Interviewer: The target is the cryptic POLO box 1 domain of Drosophila PLK4: EDRISVPPLNTKRLLPTRYKTKNAIMSILRNGEVVLEFLKFRPTYNEDRINDICRISDDGQRIIIYQPDPGRGLPVREQPPDLQIPSGDCVYNYDNLPSKHWKKYIYGARFVGLVKSK

The starting design is a 94-residue minibinder: SSYMDRAFIRLVRAASRLIQRFGPDNISDEASDDAIHDFLAENGINSPEGFQQLAAVARRRMHEYASPDEQELIVRMLSRIAEDFAAAARERNQ

Structure prediction before any mutation:
């Protein structure tokens, strides 16, 4: 497949929210940005930690994907971690999002769709 | 215990697979960390006490089950895991 299977998400007129699932924490921020915190169990901490973060602009067009504190992850808090400036190539546009990241974007788009359907 | 003896044999096999895939001199810290963490999770080793039991088996059985390249990799992985448990303990005490 040559492109992602969903249209760009948008958070127009949506209120801020934060929703926890088994594998991820999904937030819509006051500025409309979508933040996905993907969890992984870390046996050395004996708890789930934030392993990957995906931040998507309110119009679905700019995506930032990075691993905070590789090897250890971050503890879960009441708010998403502040954006740190990631090293390397971690900023994408919707049109050039690598296929290895499509599932993350689709997860975000489904979340936004669920919020809209309420 | 026999559980930790079997777990150690599985760790040797995980090390062998990394060496086969990458070569003994080309295994990144990221790849070895992912492998050892997956191994610990799969084998329910999530405490300093459980880790020390595994390490004790490794000290007794390493030469019996592991090639020199596997031994070097396992020692490196176990050393980093010991540091990770120490870091986790420091984080809990803050």
């Amino acid at each position: 497949e040559d492109r992602i299977s969903v249209p760009p998400l948008n958070t127009k007129r949506l209120l801020p929210t934060r929703y926890k699932t088994k594998n991820a924490i999904m937030s819509i921020l006051r500025n409309g940005e979508v933040v996905l915190e993907f969890l992984k169990f870390r046996p050395t901490y004996n708890e789930d930690r934030i392993n990957d973060i995906c931040r998507i602009s309110d119009d679905g067009q700019r995506i930032i994907i990075y691993q905070p504190d590789p090897g250890r992850g971050l503890p879960v808090r009441e708010q998403p971690p502040d954006l740190q400036i990631p090293s390397g190539d971690c900023v994408y546009n919707y049109d050039n999002l690598p296929s290895k990241h499509w599932k993350k974007y689709i997860y975000g788009a489904r979340f936004v769709g669920l919020v809209k359907s309420k | 215990s026999s559980y930790m003896d079997r777990a150690f044999i599985r760790l040797v096999r995980a090390a062998s697979r990394l060496i086969q895939r990458f070569g003994p001199d080309n295994i990144s810290d990221e790849a070895s960390d992912d492998a050892i963490h997956d191994f610990l999770a799969e084998n329910g080793i999530n405490s300093p006490e459980g880790f020390q039991q595994l390490a004790a088996v490794a000290r007794r059985r390493m030469h019996e089950y592991a090639s020199p390249d596997e031994q070097e990799l396992i020692v490196r992985m176990l050393s980093r895991i010991a540091e990770d448990f120490a870091a986790a303990a420091r984080e809990r005490n803050q």

How does it sit?

Designer: Helix 2 and the following loop meet target Pro43 through binder His37, Leu40 and Asn46. On helix 4, Ile81, Asp84 and Phe85 lie against target Thr44, and Ala88 and Glu91 against target Tyr45. Binder Asp38, Asp84 and Glu91 form salt bridges with target Lys40, Arg72 and Arg49, respectively. All structures and outcomes here are computed, and confirming them would take experiments.

Interviewer: The first variant has binder mutations His37Asn, Phe39Leu and Glu72Ala. Only His37 has a steady partner, target Pro43. What happens?

Designer: It ranks about the same, so the starting design stays. Asn37 still meets Pro43, binder Ala41 gains contact with target Phe41, and the other mutated positions remain unengaged.

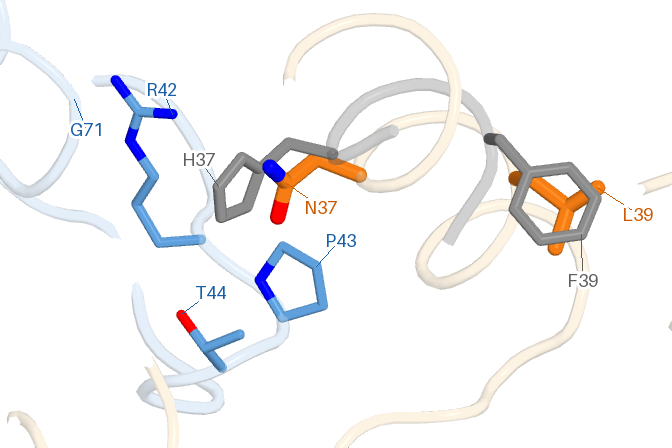
His37Asn and Phe39Leu, with old side chains gray, new ones orange, and target Arg42, Pro43, Thr44 and Gly71 blue. These views use one predicted model apiece and draw its polar contacts as dashes; the discussion ignores those that don't recur across predictions.

Interviewer: What about Asn46Met, Ala87Tyr and Glu91Asp? Binder Asn46 touches target Pro43 and hydrogen-bonds to the target's own Asn46, Ala87 grazes target Tyr45 and Arg72, and Glu91 pairs with target Arg49.

Designer: That ranks far worse, with no reliable placement on the target. The shorter aspartate might miss Arg49, but the mutations cannot be judged separately.

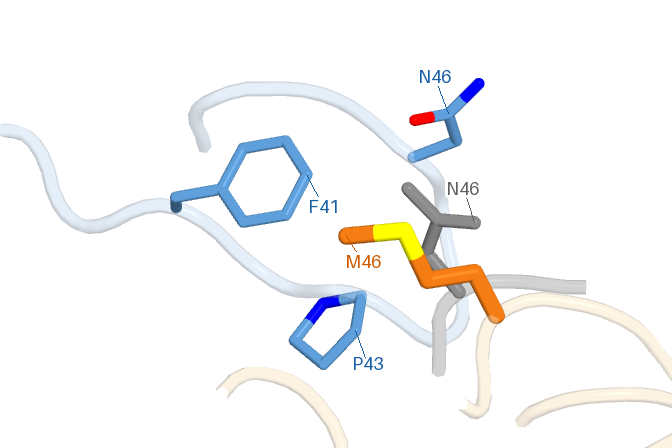
Asn46Met beside target Phe41, Pro43 and Asn46.

Interviewer: And Asn46Ser at that same loop position, with Asp69Ala and Glu72Arg, where the old residues lack steady contacts?

Designer: It comes out level and is not kept. Ser46 touches target Pro43 and Asn46 without the hydrogen bond, while binder Glu83 gains a salt bridge to target Arg72. That hydrogen bond may be dispensable.

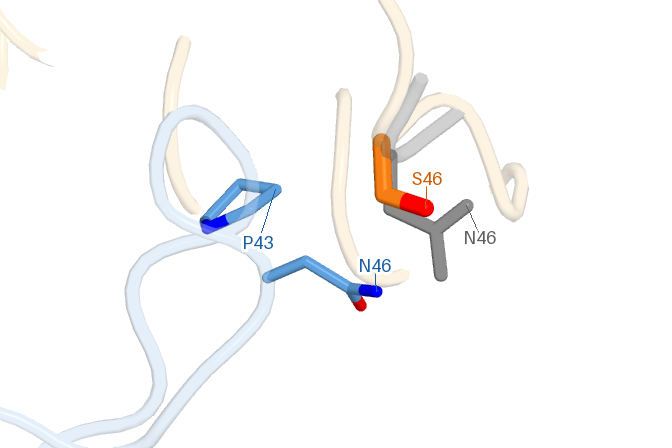
Asn46Ser beside target Pro43 and Asn46.

Interviewer: Next come Glu30Gln, Ile45Val and Ala88Met. Glu30 and Ile45 only brush target Gln67 and Pro43, respectively, while Ala88 rests on target Tyr45.

Designer: This falls far behind in the prediction, and its position is uncertain. Methionine may be too large for alanine's place, though the other mutations could contribute.

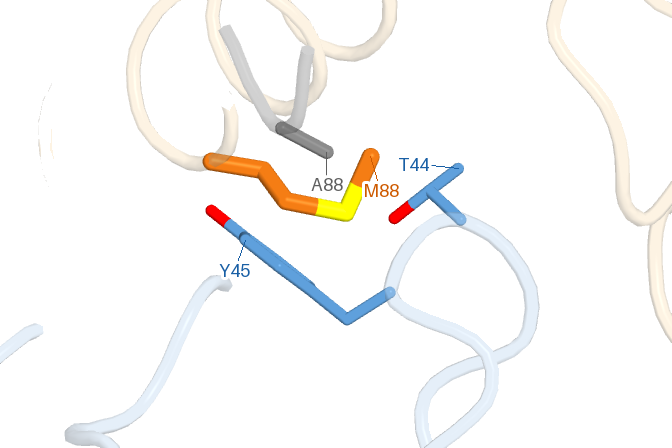
Ala88Met beside target Thr44 and Tyr45.

Interviewer: What does Asn46Tyr do alone, replacing the asparagine that meets target Pro43 and Asn46?

Designer: It ranks slightly better and becomes the best design so far. Tyr46 loses the hydrogen bond but keeps both neighbors and reaches target Phe41, so the ring's broader surface probably helps. Binder Asp33 and His37 also engage target Arg42.

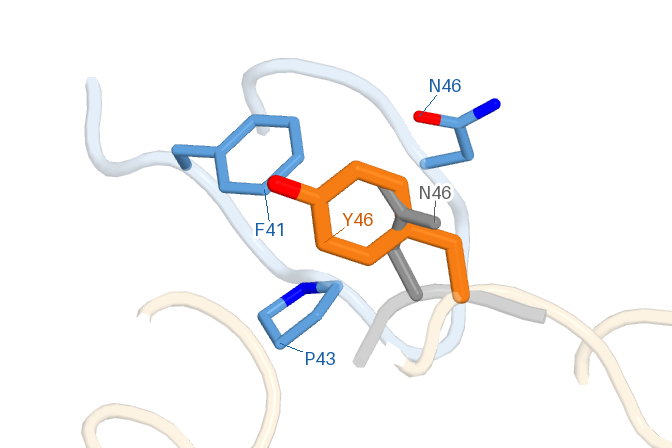
Asn46Tyr beside target Phe41, Pro43 and Asn46.

Interviewer: On that background, take Arg80Leu and Ala88Tyr. Arg80 skims target Pro70 and Gly71, and Ala88 sits against target Tyr45.

Designer: The pair ranks far worse, without a trustworthy pose. Both variants that enlarge Ala88 fare badly, suggesting little room there, although neither isolates it.

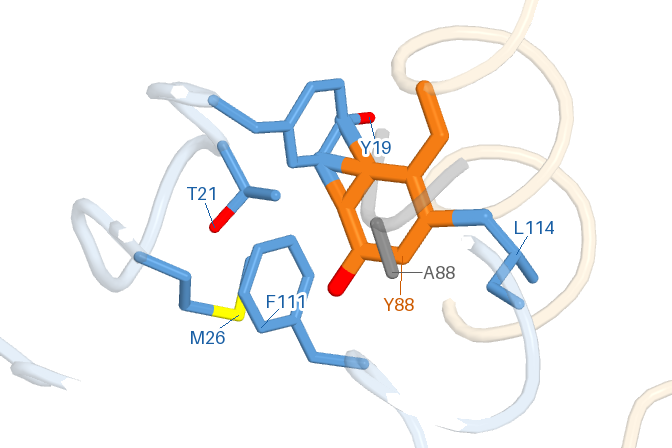
Ala88Tyr, with the old binder laid onto the new pose, and target Tyr19, Thr21, Met26, Phe111 and Leu114.

Interviewer: How about Asp33Gln, Phe39Val and Ile81Ala? Asp33 forms a salt bridge with target Arg42, Phe39 has no regular partner, and Ile81 contacts target Thr44.

Designer: They come out ahead, and all three are carried forward. Gln33 lies against target Gly71 and hydrogen-bonds to its backbone, while Ala81 hardly reaches Thr44. Binder Asp34 now pairs with Arg42, His37 shifts its packing to Thr44, and Asp84 loses its bridge to target Arg72. The longer, neutral amide may suit that backbone, but the gain belongs to the group.

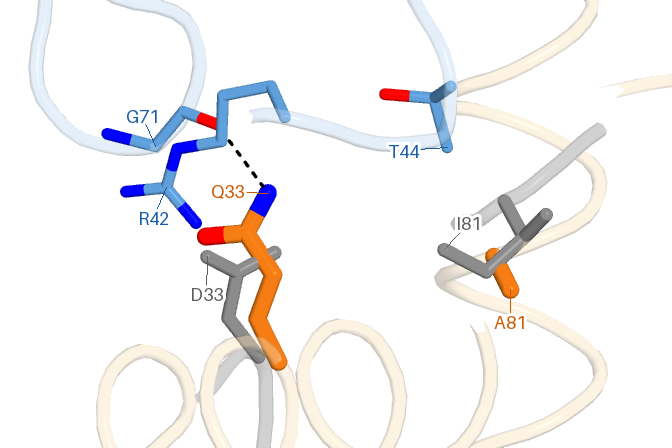
Asp33Gln and Ile81Ala beside target Arg42, Thr44 and Gly71.

Interviewer: Now His37Asn with Ala41Gln. His37 hydrogen-bonds to target Arg42 and touches Pro43 and Thr44, while Ala41 meets target Phe41.

Designer: This ranks better and becomes the best design so far. Asn37 keeps only Pro43, and Gln41 stays on Phe41. Target Arg72 regains its bridge to binder Asp84 and meets binder Ala87, while Asp34 lets go of target Arg42. Glutamine may cover more of the aromatic ring, though neither mutation is tested alone.

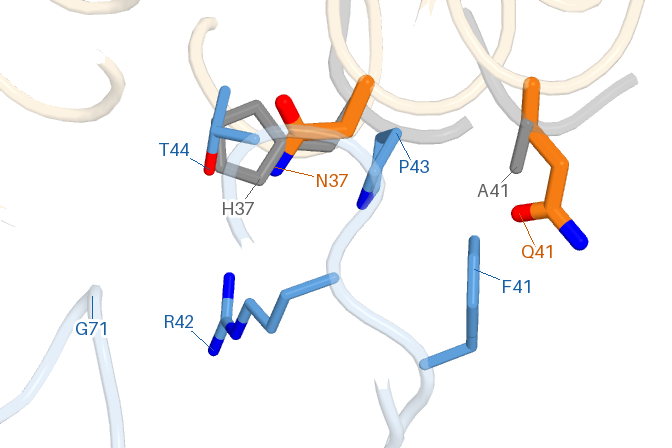
His37Asn and Ala41Gln beside target Phe41, Arg42, Pro43, Thr44 and Gly71.

Interviewer: Binder Asp84 touches target Thr44 as well as pairing with Arg72. What follows from Asp84Tyr?

Designer: It ranks far worse. No dependable arrangement emerges, plausibly because tyrosine removes the charge and adds bulk beside Thr44.

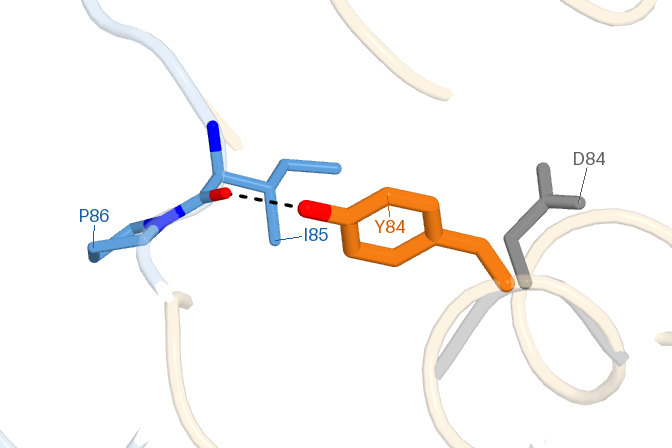
Asp84Tyr, with the old binder laid onto the new pose, and target Ile85 and Pro86.

Interviewer: Consider Tyr46Asn with Glu83Arg. Tyr46 spans target Phe41, Pro43 and Asn46, and Glu83 just reaches target Arg72.

Designer: That comes out far behind. The asparagine retains only target Asn46, with a hydrogen bond, and Arg83 has no lasting contact. Binder Gln33 leaves target Gly71, and the Asp84 salt bridge disappears. A positive charge near Arg72 may disturb that loop.

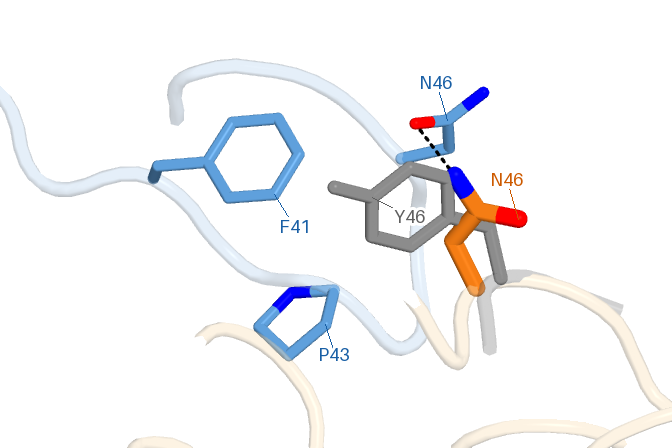
Tyr46Asn beside target Phe41, Pro43 and Asn46.

Interviewer: Glu91 pairs with target Arg49 but also lies near the like-charged target Glu47. How does Glu91Leu fare?

Designer: It ranks far worse, and the binder cannot be placed with confidence. The salt bridge probably matters more than any relief from repulsion.

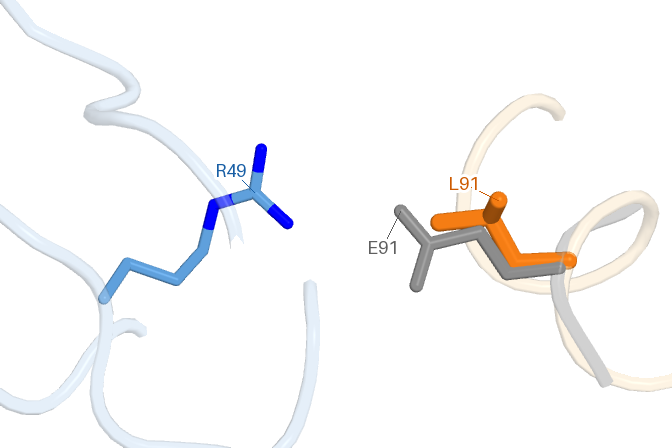
Glu91Leu, with the old binder laid onto the new pose, and target Arg49.

Interviewer: And Gln41Ile with Glu91Met, changing the partners of target Phe41 and Arg49?

Designer: The prediction puts it far behind. Ile41 touches target Phe41 and Pro43, and Met91 touches target Tyr45, but the Arg49 bridge and Gln33's backbone hydrogen bond are gone. The hydrophobic contacts apparently do not compensate.

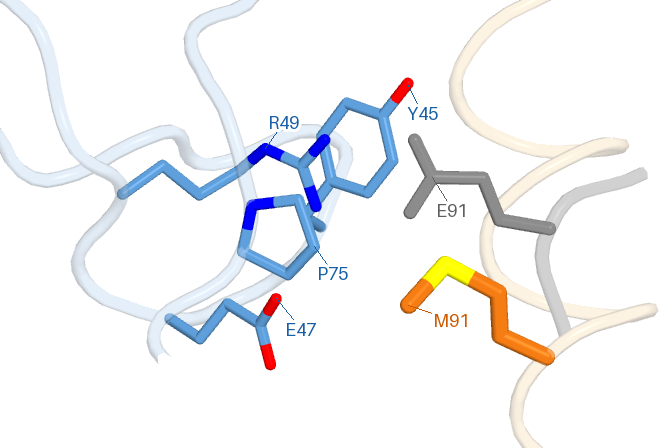
Glu91Met with target Tyr45, Glu47, Arg49 and Pro75.

Interviewer: What about Tyr46Asn by itself, removing the ring from target Phe41, Pro43 and Asn46?

Designer: It ranks worse. Asparagine hydrogen-bonds to target Asn46 but gives up the other two, which supports the value of the ring's packing. The drop is smaller than with Glu83Arg included, suggesting that arginine has its own cost.

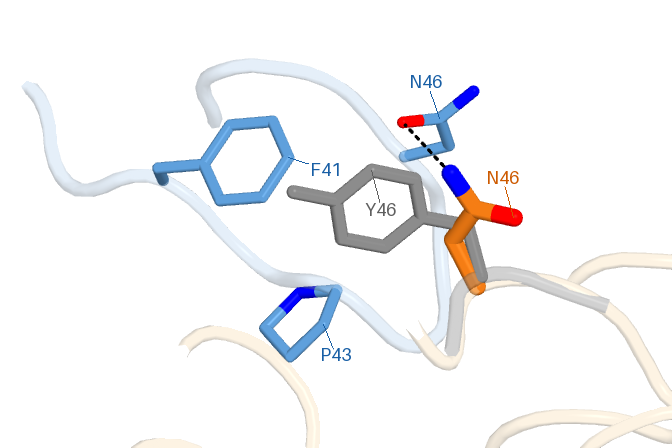
Tyr46Asn with target Phe41, Pro43 and Asn46.

Interviewer: Binder Leu40 also rests on target Pro43. What does Leu40Tyr do?

Designer: This variant ranks far worse. Tyr40 still meets Pro43 and some contacts form elsewhere, but Gln33 loses target Gly71 and Tyr46 loses target Asn46. The larger ring may shift how helix 2 sits.

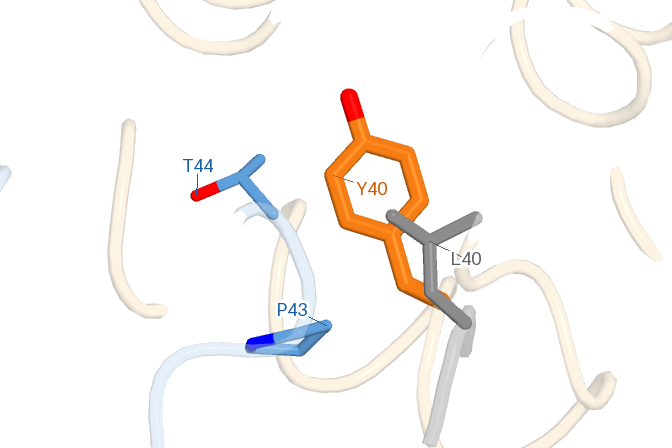
Leu40Tyr beside target Pro43 and Thr44.

Interviewer: Suppose Gln33Glu, Leu40Tyr and Glu91Gln come together, at the contacts with target Gly71, Pro43 and Arg49.

Designer: They come out far behind, with no convincing pose. Leu40Tyr is already costly alone, so the others are hard to judge, although a neutral Gln91 cannot form a salt bridge.

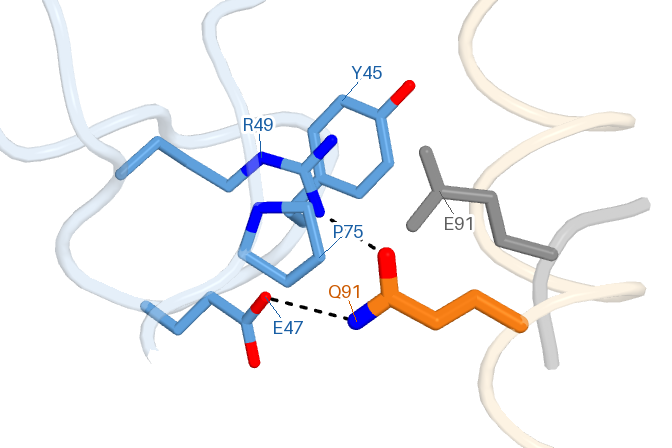
Glu91Gln with target Tyr45, Glu47, Arg49 and Pro75.

Interviewer: And Phe85Thr, where the phenylalanine lies against target Thr44?

Designer: It ranks far worse, leaving the placement unresolved. Threonine probably fills too little of the ring's space, and it is also less suited to a helix.

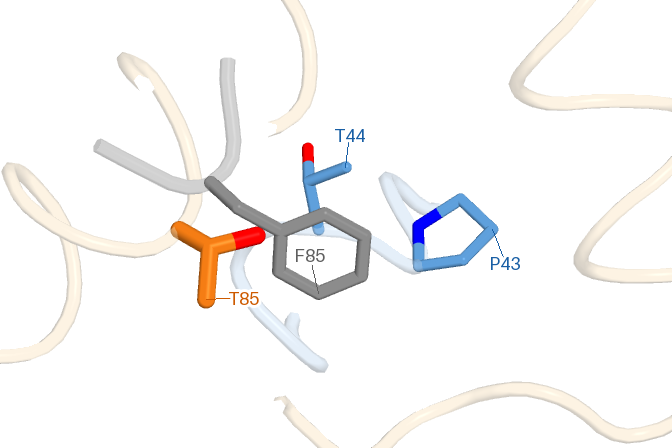
Phe85Thr beside target Pro43 and Thr44.

Interviewer: Which design is best overall?

Designer: The one carrying Asp33Gln, His37Asn, Phe39Val, Ala41Gln, Asn46Tyr and Ile81Ala. It ranks far better than the start, with moderate confidence in its predicted interface. Its sequence is: SSYMDRAFIRLVRAASRLIQRFGPDNISDEASQDAINDVLQENGIYSPEGFQQLAAVARRRMHEYASPDEQELIVRMLSRAAEDFAAAARERNQ

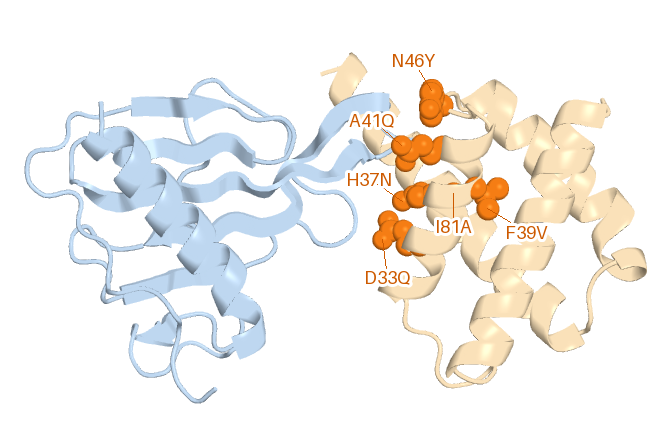
The whole final complex, with the target pale blue, the binder pale orange, and side chains that differ from the start as orange spheres.

Interviewer: So what does this target want from a binder?

Designer: The predictions favor a close fit around the target stretch from Phe41 to Tyr45. Binder Tyr46 spreads an aromatic ring across target Phe41 and Pro43, with Gln41 also on the former, and Asn37 and Leu40 on the latter. On helix 4, they favor a large hydrophobic Phe85 against target Thr44 and, less certainly, a small Ala88 against target Tyr45.

Around that core, they favor acids at binder positions 84 and 91, facing target Arg72 and Arg49, and possibly an amide at 33 for the backbone of target Gly71. They argue against replacing those acids with uncharged side chains, swapping Tyr46 or Phe85 for small polar residues, putting tyrosine at 40, and probably adding bulk at 88 or a positive charge at 83.